Engineer: At the heart of this site is a cysteine, the first in a Cys-Gly-Phe-Cys motif of the target, an Asgard group glutaredoxin family protein.

The target sequence is: MHENLDFVKEDGEKNPCDIQVYALSTCGFCKRGLDFLRNNKITFRYIYVDQLKPDQRMKIKRDLRDKFEERLGFPFVVIDGGDKVLVGFTENKWKVAFLEA

Our starting design, an 84-residue minibinder, is: NITLAELRRRAKRPERAVEDPLERSLLAYELGHFIKLAEEVVRSGDPELIERLKNIVEDFGLTAVGRKNPGAKELMKSFLRQVQ

The predicted pose of the binder on its target:
């Protein structure tokens, strides 16, 4: 999703699914979610939405809200191009999604 | 109505009100980003930095930490009104 954006890819030993993390550089749970993926050696890509130009930042927030019918919240994780989403970081939910699937 | 010194002092109250040490540290992390940018705004008055400050306040409302700490958001908004 948003394949024309400069997502930062981090390669790990595990690649259970395609993981896109929409994060904020100011968000504590975003940092914890990214560190969870790093610490568990999971391949993922991320972008800091708050560091994008204003028009792109607003477009992304609108697109996520409209496409997934979820309350917008960060970190916002899009799995396998939109088959599944995770809103917010909860360690147990992320373990189930990425380590027990 | 809020100087930088008063902003830093007032930020300690919502942080100390959070009982869980992890949640307290996450609140301190997110408030710290606001305060750091607020310092740059006071030094320069740069309209672009003021716009970034507005975005931090909005983004705070989109995190679990911000949603659990409305007092911290009101402090941010109070300071933001002062520099606009």
């Amino acid at each position: 999703m948003h394949e024309n954006l400069d997502f930062v890819k981090e390669d790990g030993e595990k690649n259970p699914c395609d993981i896109q993390v929409y994060a904020l550089s100011t968000c504590g749970f975003c940092k914890r979610g990214l560190d969870f993926l790093r610490n568990n050696k999971i391949t993922f890509r991320y972008i800091y939405v708050d560091q994008l130009k204003p028009d792109q930042r607003m477009k992304i927030k609108r697109d996520l809200r409209d496409k997934f019918e979820e309350r917008l919240g960060f970190p916002f994780v899009v799995i396998d191009g939109g088959d599944k989403v995770l809103v917010g970081f909860t360690e147990n939910k992320w373990k189930v999604a990425f380590l027990e699937a | 109505n809020i100087t930088l010194a008063e902003l830093r002092r007032r930020a300690k109250r919502p942080e100390r009100a959070v009982e869980d040490p992890l949640e307290r540290s996450l609140l301190a992390y997110e408030l710290g980003h606001f305060i750091k940018l607020a310092e740059e705004v006071v030094r320069s008055g740069d309209p672009e930095l003021i716009e970034r400050l507005k975005n931090i306040v909005e983004d705070f409302g989109l995190t679990a930490v911000g949603r659990k700490n409305p007092g911290a958001k009101e402090l941010m908004k109070s300071f933001l009104r002062q520099v606009q």

How do they meet?

Analyst: The binder's second helix lies along the target from Thr26 to Arg32, including that cysteine, Cys27. Its third and fourth helices reach the target's Leu24, Phe29, Lys61 and the loop bearing Phe74. Every structure and outcome here comes from a prediction model, with no binding measured.

Engineer: The first step is L22F, at a binder leucine resting against the target's Arg32. What happens?

Analyst: Predicted affinity falls. The phenylalanine still meets Arg32, so the larger ring gains no new partner.

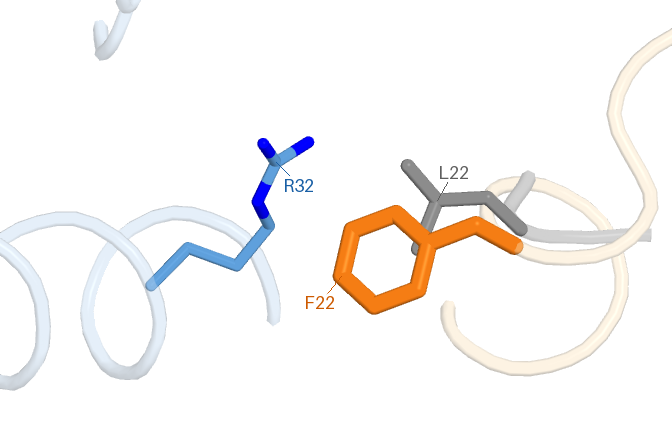
L22F beside the target's Arg32, with the old side chain gray, the new one orange and target residues blue. Throughout, dashed lines are the polar contacts of just the one model drawn; only those that persist from model to model count as bonds in the text.

Engineer: And V65A? The binder's Val65 packs against the target's Phe29.

Analyst: Predicted affinity holds about level, and the template stays. Alanine loses the contact, suggesting that it contributes little.

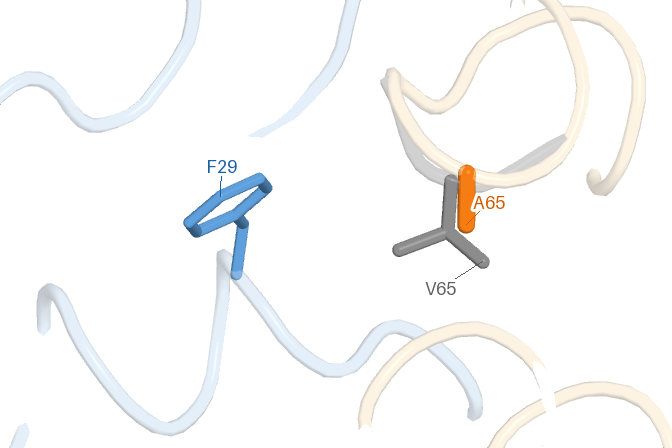
V65A with the target's Phe29.

Engineer: Next is H33Y/L62F/A64M/R67E. On the target, these positions touch Thr26, Phe74, Phe29 and Arg71, respectively, and positions 62 and 67 hydrogen-bond to the backbone of Phe74 and Leu72.

Analyst: Together they lower predicted affinity. Tyrosine adds a hydrogen bond to the target's Ser25 backbone, phenylalanine reaches Leu72, and methionine reaches Gly88 and Phe89. But glutamate loses the Leu72 bond, and the binder's Tyr29 leaves Thr26. No single mutation can be blamed.

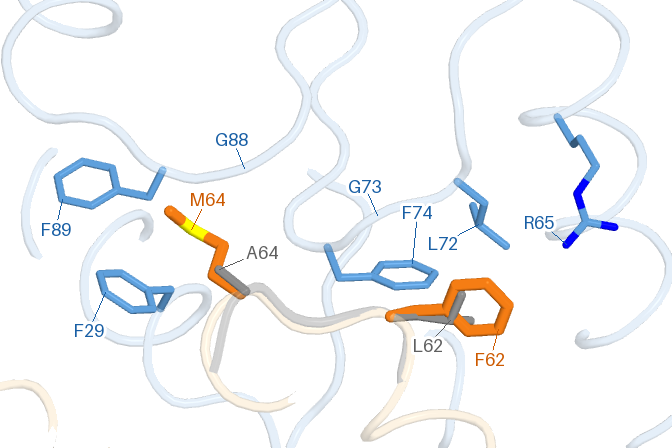
L62F and A64M among the target's Phe29, Leu72, Phe74, Gly88 and Phe89.

Engineer: What about N55R, where the binder's asparagine only grazes the target's Arg57?

Analyst: Predicted affinity drops. The new arginine lies against Arg57, probably at the cost of charge repulsion, and the binder's Tyr29 again loses the target's Thr26.

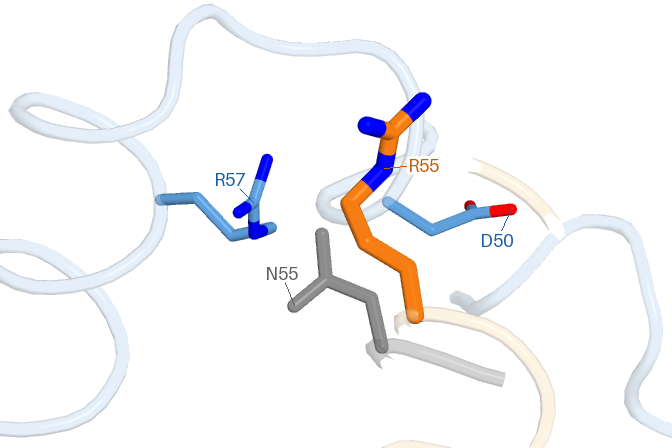
N55R near the target's Asp50 and Arg57.

Engineer: H33T replaces the binder histidine that sits on the target's Thr26.

Analyst: The fall in predicted affinity is large. Threonine still touches Thr26, but the binder's Tyr29 loses the target's Lys31. A short, branched side chain may support this part of the helix less well than histidine.

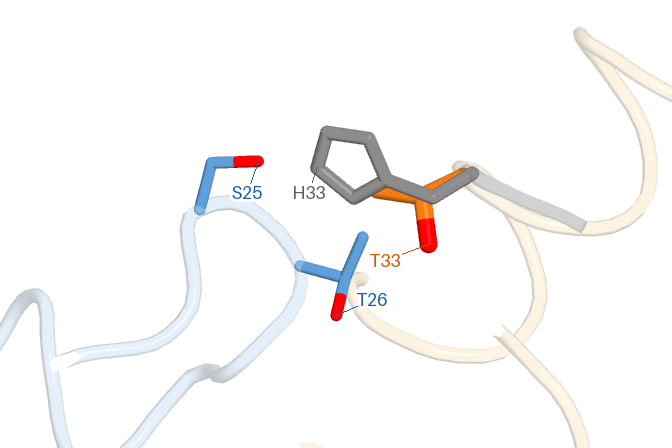
H33T beside the target's Ser25 and Thr26.

Engineer: How does D59P fare? The binder's Asp59 packs on the target's Leu24 and forms a salt bridge with its Lys61.

Analyst: Predicted affinity falls sharply, and no reliable bound arrangement emerges. Proline removes the charge and tends to disrupt helices, so either effect could be responsible.

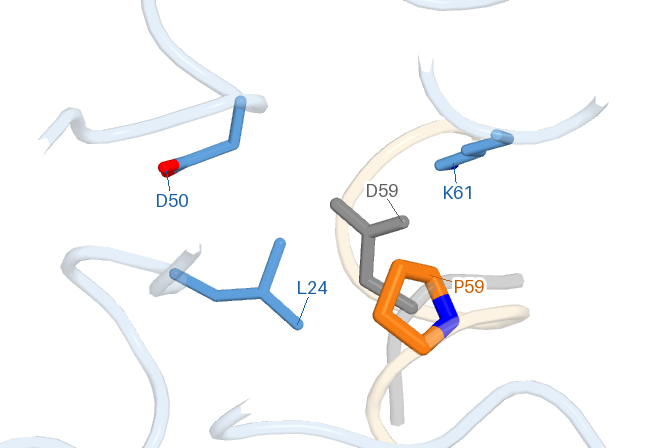
D59P laid onto the earlier pose, with the target's Leu24, Asp50 and Lys61.

Engineer: Then I56Q, at a binder isoleucine that hardly reaches the target's Thr26.

Analyst: Predicted affinity rises, making this the template. Glutamine packs against Thr26, and the binder's Asn55 settles against the target's Arg57. A longer, polar side chain plausibly suits the threonine better.

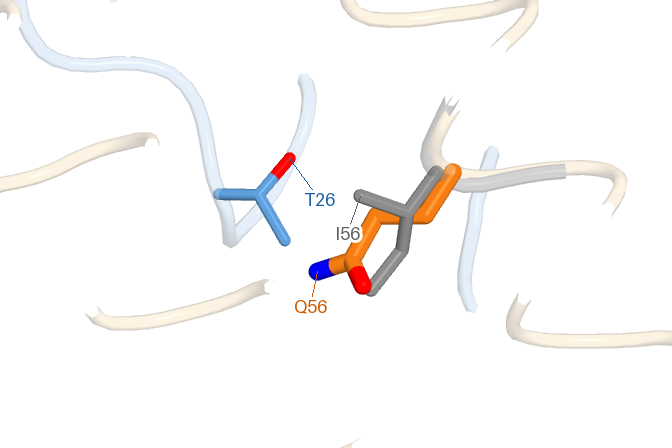
I56Q with the target's Thr26.

Engineer: Now L62K. The binder's Leu62 packs on the target's Phe74, and their backbones share a hydrogen bond.

Analyst: Predicted affinity plunges, with the binder's placement left uncertain. Lysine would put a positive charge against an aromatic ring and near the target's Lys61 and Arg65, probably a poor exchange for hydrophobic packing.

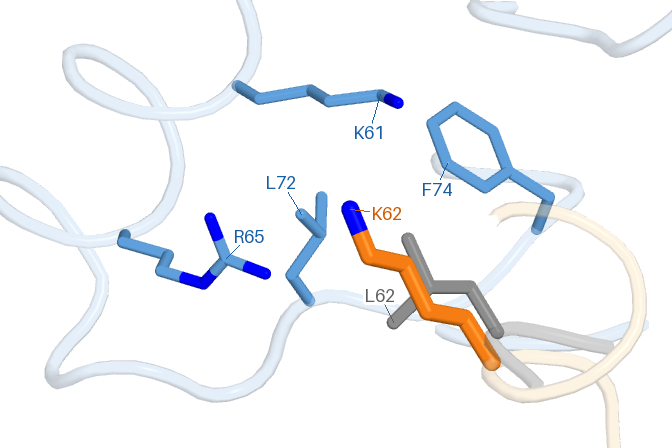
L62K laid onto the earlier pose, among the target's Lys61, Arg65, Leu72 and Phe74.

Engineer: What of E30L/Q56L/A64L/R67E? The binder's Glu30 touches the target's Cys27 and hydrogen-bonds to the Gly28 backbone. The others contact the target's Thr26, Phe29 and Leu72 backbone, respectively.

Analyst: This brings a steep fall in predicted affinity, without a dependable pose. Leucine cannot reproduce the glutamate's hydrogen bond, which may matter, but the other mutations confound that explanation.

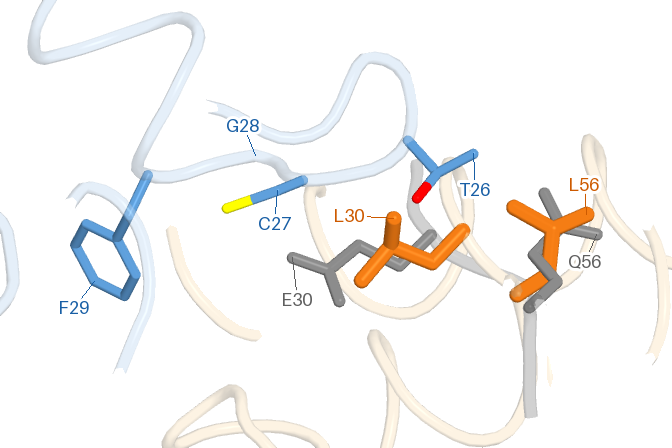
E30L and Q56L laid onto the earlier pose, along the target's Thr26 to Phe29.

Engineer: Suppose the mutation is just E30D, shortening that same glutamate beside the target's Cys27 and Gly28.

Analyst: Predicted affinity is essentially unchanged, so the template keeps glutamate. Aspartate loses the Cys27 packing but retains the Gly28 bond, while the binder's Arg67 leans on the target's Arg71. The hydrogen bond seems more important than side-chain length.

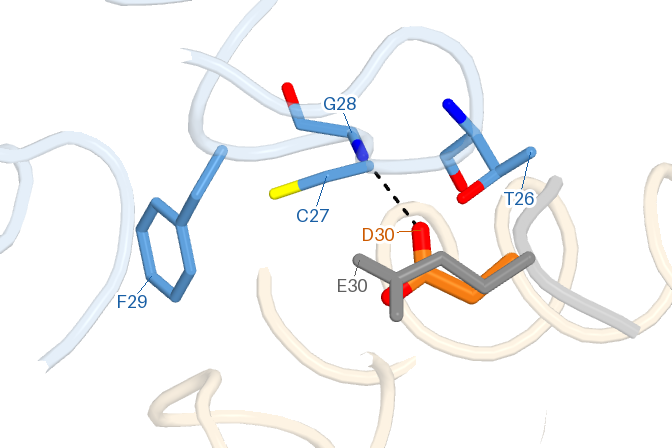
E30D along the target's Thr26 to Phe29.

Engineer: Consider L26S/Y29H/L62W/V65W. The binder's Leu26 covers the target's Gly28 and Phe29, and its Tyr29 spans the target's Thr26, Cys27, Gly28 and Lys31. Positions 62 and 65 meet the target's Phe74 and Phe29.

Analyst: Predicted affinity falls a long way, and the model cannot place the binder with confidence. Smaller side chains may strip packing from the second helix while the tryptophans crowd the interface, but these effects cannot be separated.

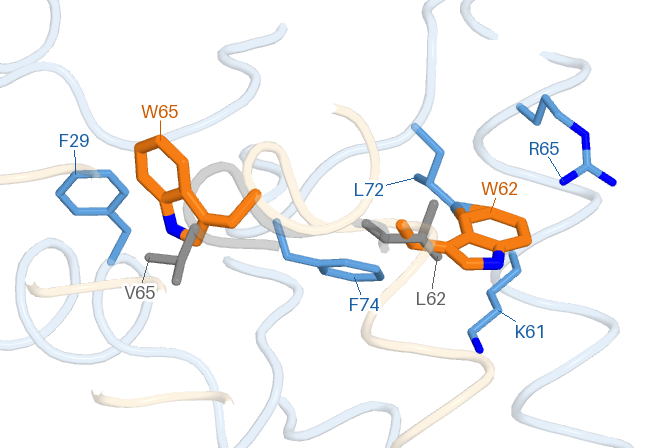
L62W and V65W laid onto the earlier pose, with the target's Phe29, Lys61, Leu72 and Phe74.

Engineer: And L22A/Y29R/H33G/L62H? The old residues contact the target's Arg32, the stretch around Cys27, Thr26 and Phe74, respectively.

Analyst: There is a large drop in predicted affinity, and no trustworthy complex. Several packing side chains disappear together, and glycine may loosen the helix, so the cause remains open.

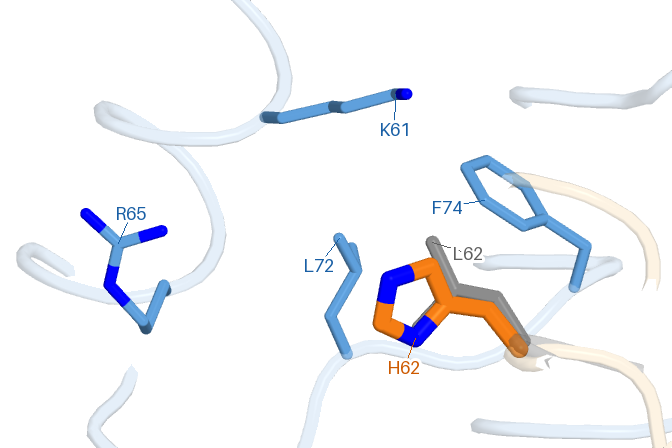
L62H laid onto the earlier pose, with the target's Lys61, Arg65, Leu72 and Phe74.

Engineer: L26V trims the binder leucine over the target's Gly28 and Phe29.

Analyst: Predicted affinity goes up, and valine enters the template. It keeps both contacts, and the binder's Leu22 now reaches Phe29 too, perhaps because the smaller neighbor lets the helix settle. The gain comes despite the binder's Asp59 nearing the like-charged target Asp50, and Asn55 leaving the target's Arg57.

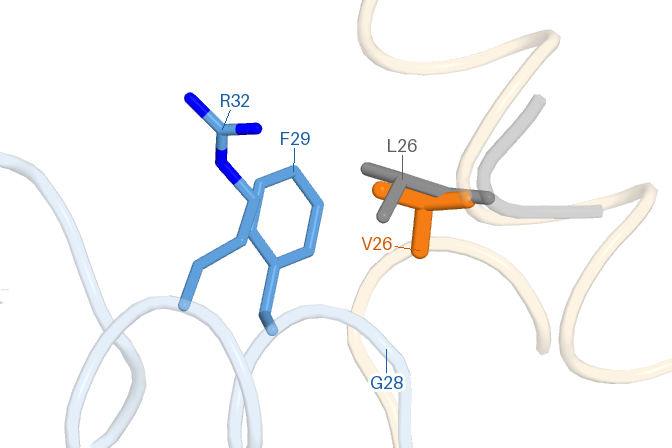
L26V with the target's Gly28, Phe29 and Arg32.

Engineer: What does E23L do? The binder's Glu23 just brushes the target's Phe29.

Analyst: It lowers predicted affinity. Leucine does pack on Phe29, so the contacts do not explain the loss.

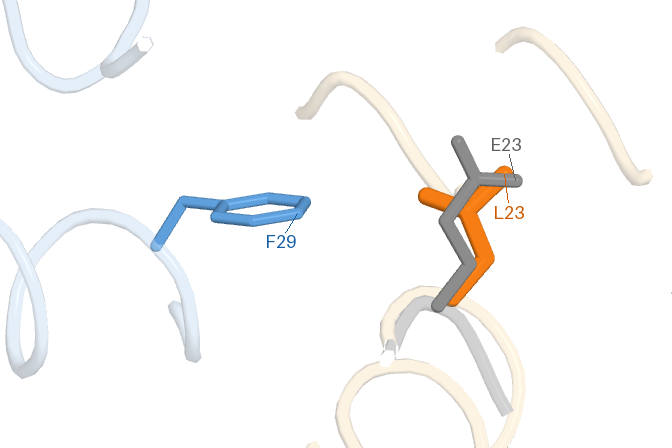
E23L beside the target's Phe29.

Engineer: Take R16A/V26A/E30N/A64P. The binder's Arg16 has no lasting target contact. Val26 meets the target's Gly28 and Phe29, Glu30 its Cys27 and Gly28, and Ala64 its Phe29.

Analyst: Predicted affinity declines. Positions 26 and 30 keep their contacts, and the binder's Ser25 gains a hydrogen bond to the target's Arg32. However, both Pro64 and Leu22 of the binder are now off Phe29. Poorer coverage of that ring is a possible cause, though no mutation is isolated.

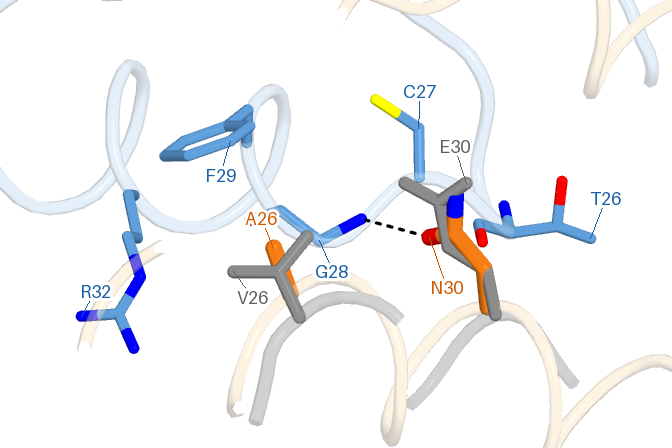
E30N and V26A with the target's Thr26 to Phe29 and Arg32.

Engineer: How about P14L/E23M/V65A/K68E? The binder's Pro14 and Lys68 make no stable target contact, Glu23 skims the target's Phe29, and Val65 packs on it.

Analyst: Predicted affinity rises, and all four join the template. Methionine packs on Phe29, alanine withdraws from it, and positions 14 and 68 remain unengaged. Flexible methionine may fit where leucine did not help, and V65A alone was neutral earlier, but the credit belongs to the combination.

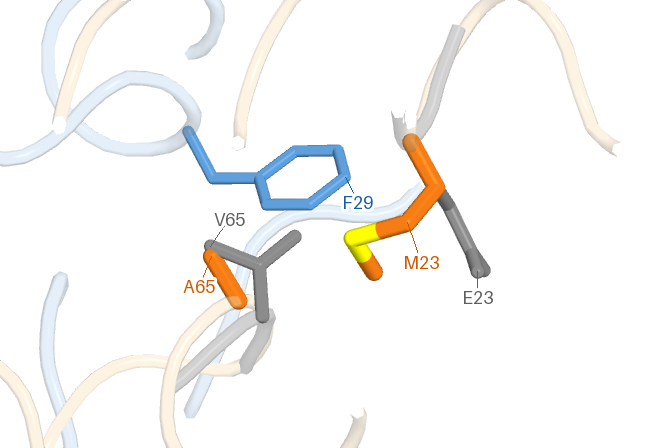
E23M and V65A around the target's Phe29.

Engineer: Which design comes out best overall?

Analyst: That one, carrying P14L/E23M/L26V/I56Q/V65A/K68E. Its predicted affinity is far above the start's, and its interface is modelled with confidence.

Its sequence is: NITLAELRRRAKRLERAVEDPLMRSVLAYELGHFIKLAEEVVRSGDPELIERLKNQVEDFGLTAAGRENPGAKELMKSFLRQVQ

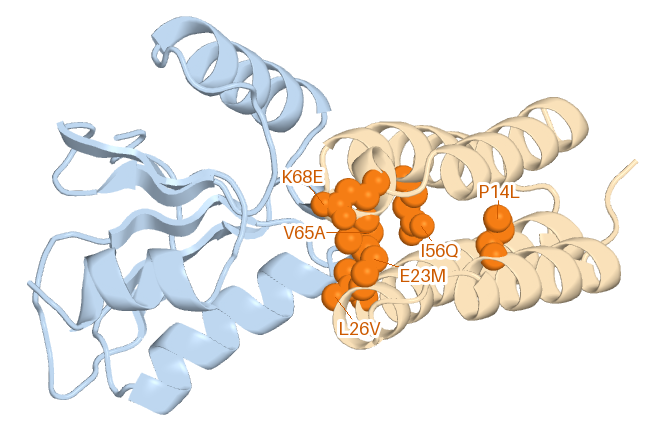
The final complex, with the target pale blue, the binder pale orange and side chains that differ from the start as orange spheres.

Engineer: So what does this target want from a binder?

Analyst: The predictions favor modest hydrophobic side chains around the target's Phe29, supplied here by the binder's Leu22, Met23, Val26 and Ala64, with binder position 65 free to be small. Along the target's Thr26 to Gly28, they favor histidine at binder position 33, glutamine at 56, and glutamate or aspartate at 30 to accept a backbone hydrogen bond. The binder's Tyr29 covers this stretch too, though it is never varied alone.

Farther along, they favor keeping the binder's Leu62 against the target's Phe74, and its Asp59 paired with the target's Lys61. The binder's Arg67 bonds to the target's Leu72 backbone, but its own contribution is unresolved. The predictions argue against positive charge at binder positions 55 and 62, proline at 59, threonine at 33, phenylalanine at 22 and leucine at 23. An extra contact alone does not ensure higher predicted affinity.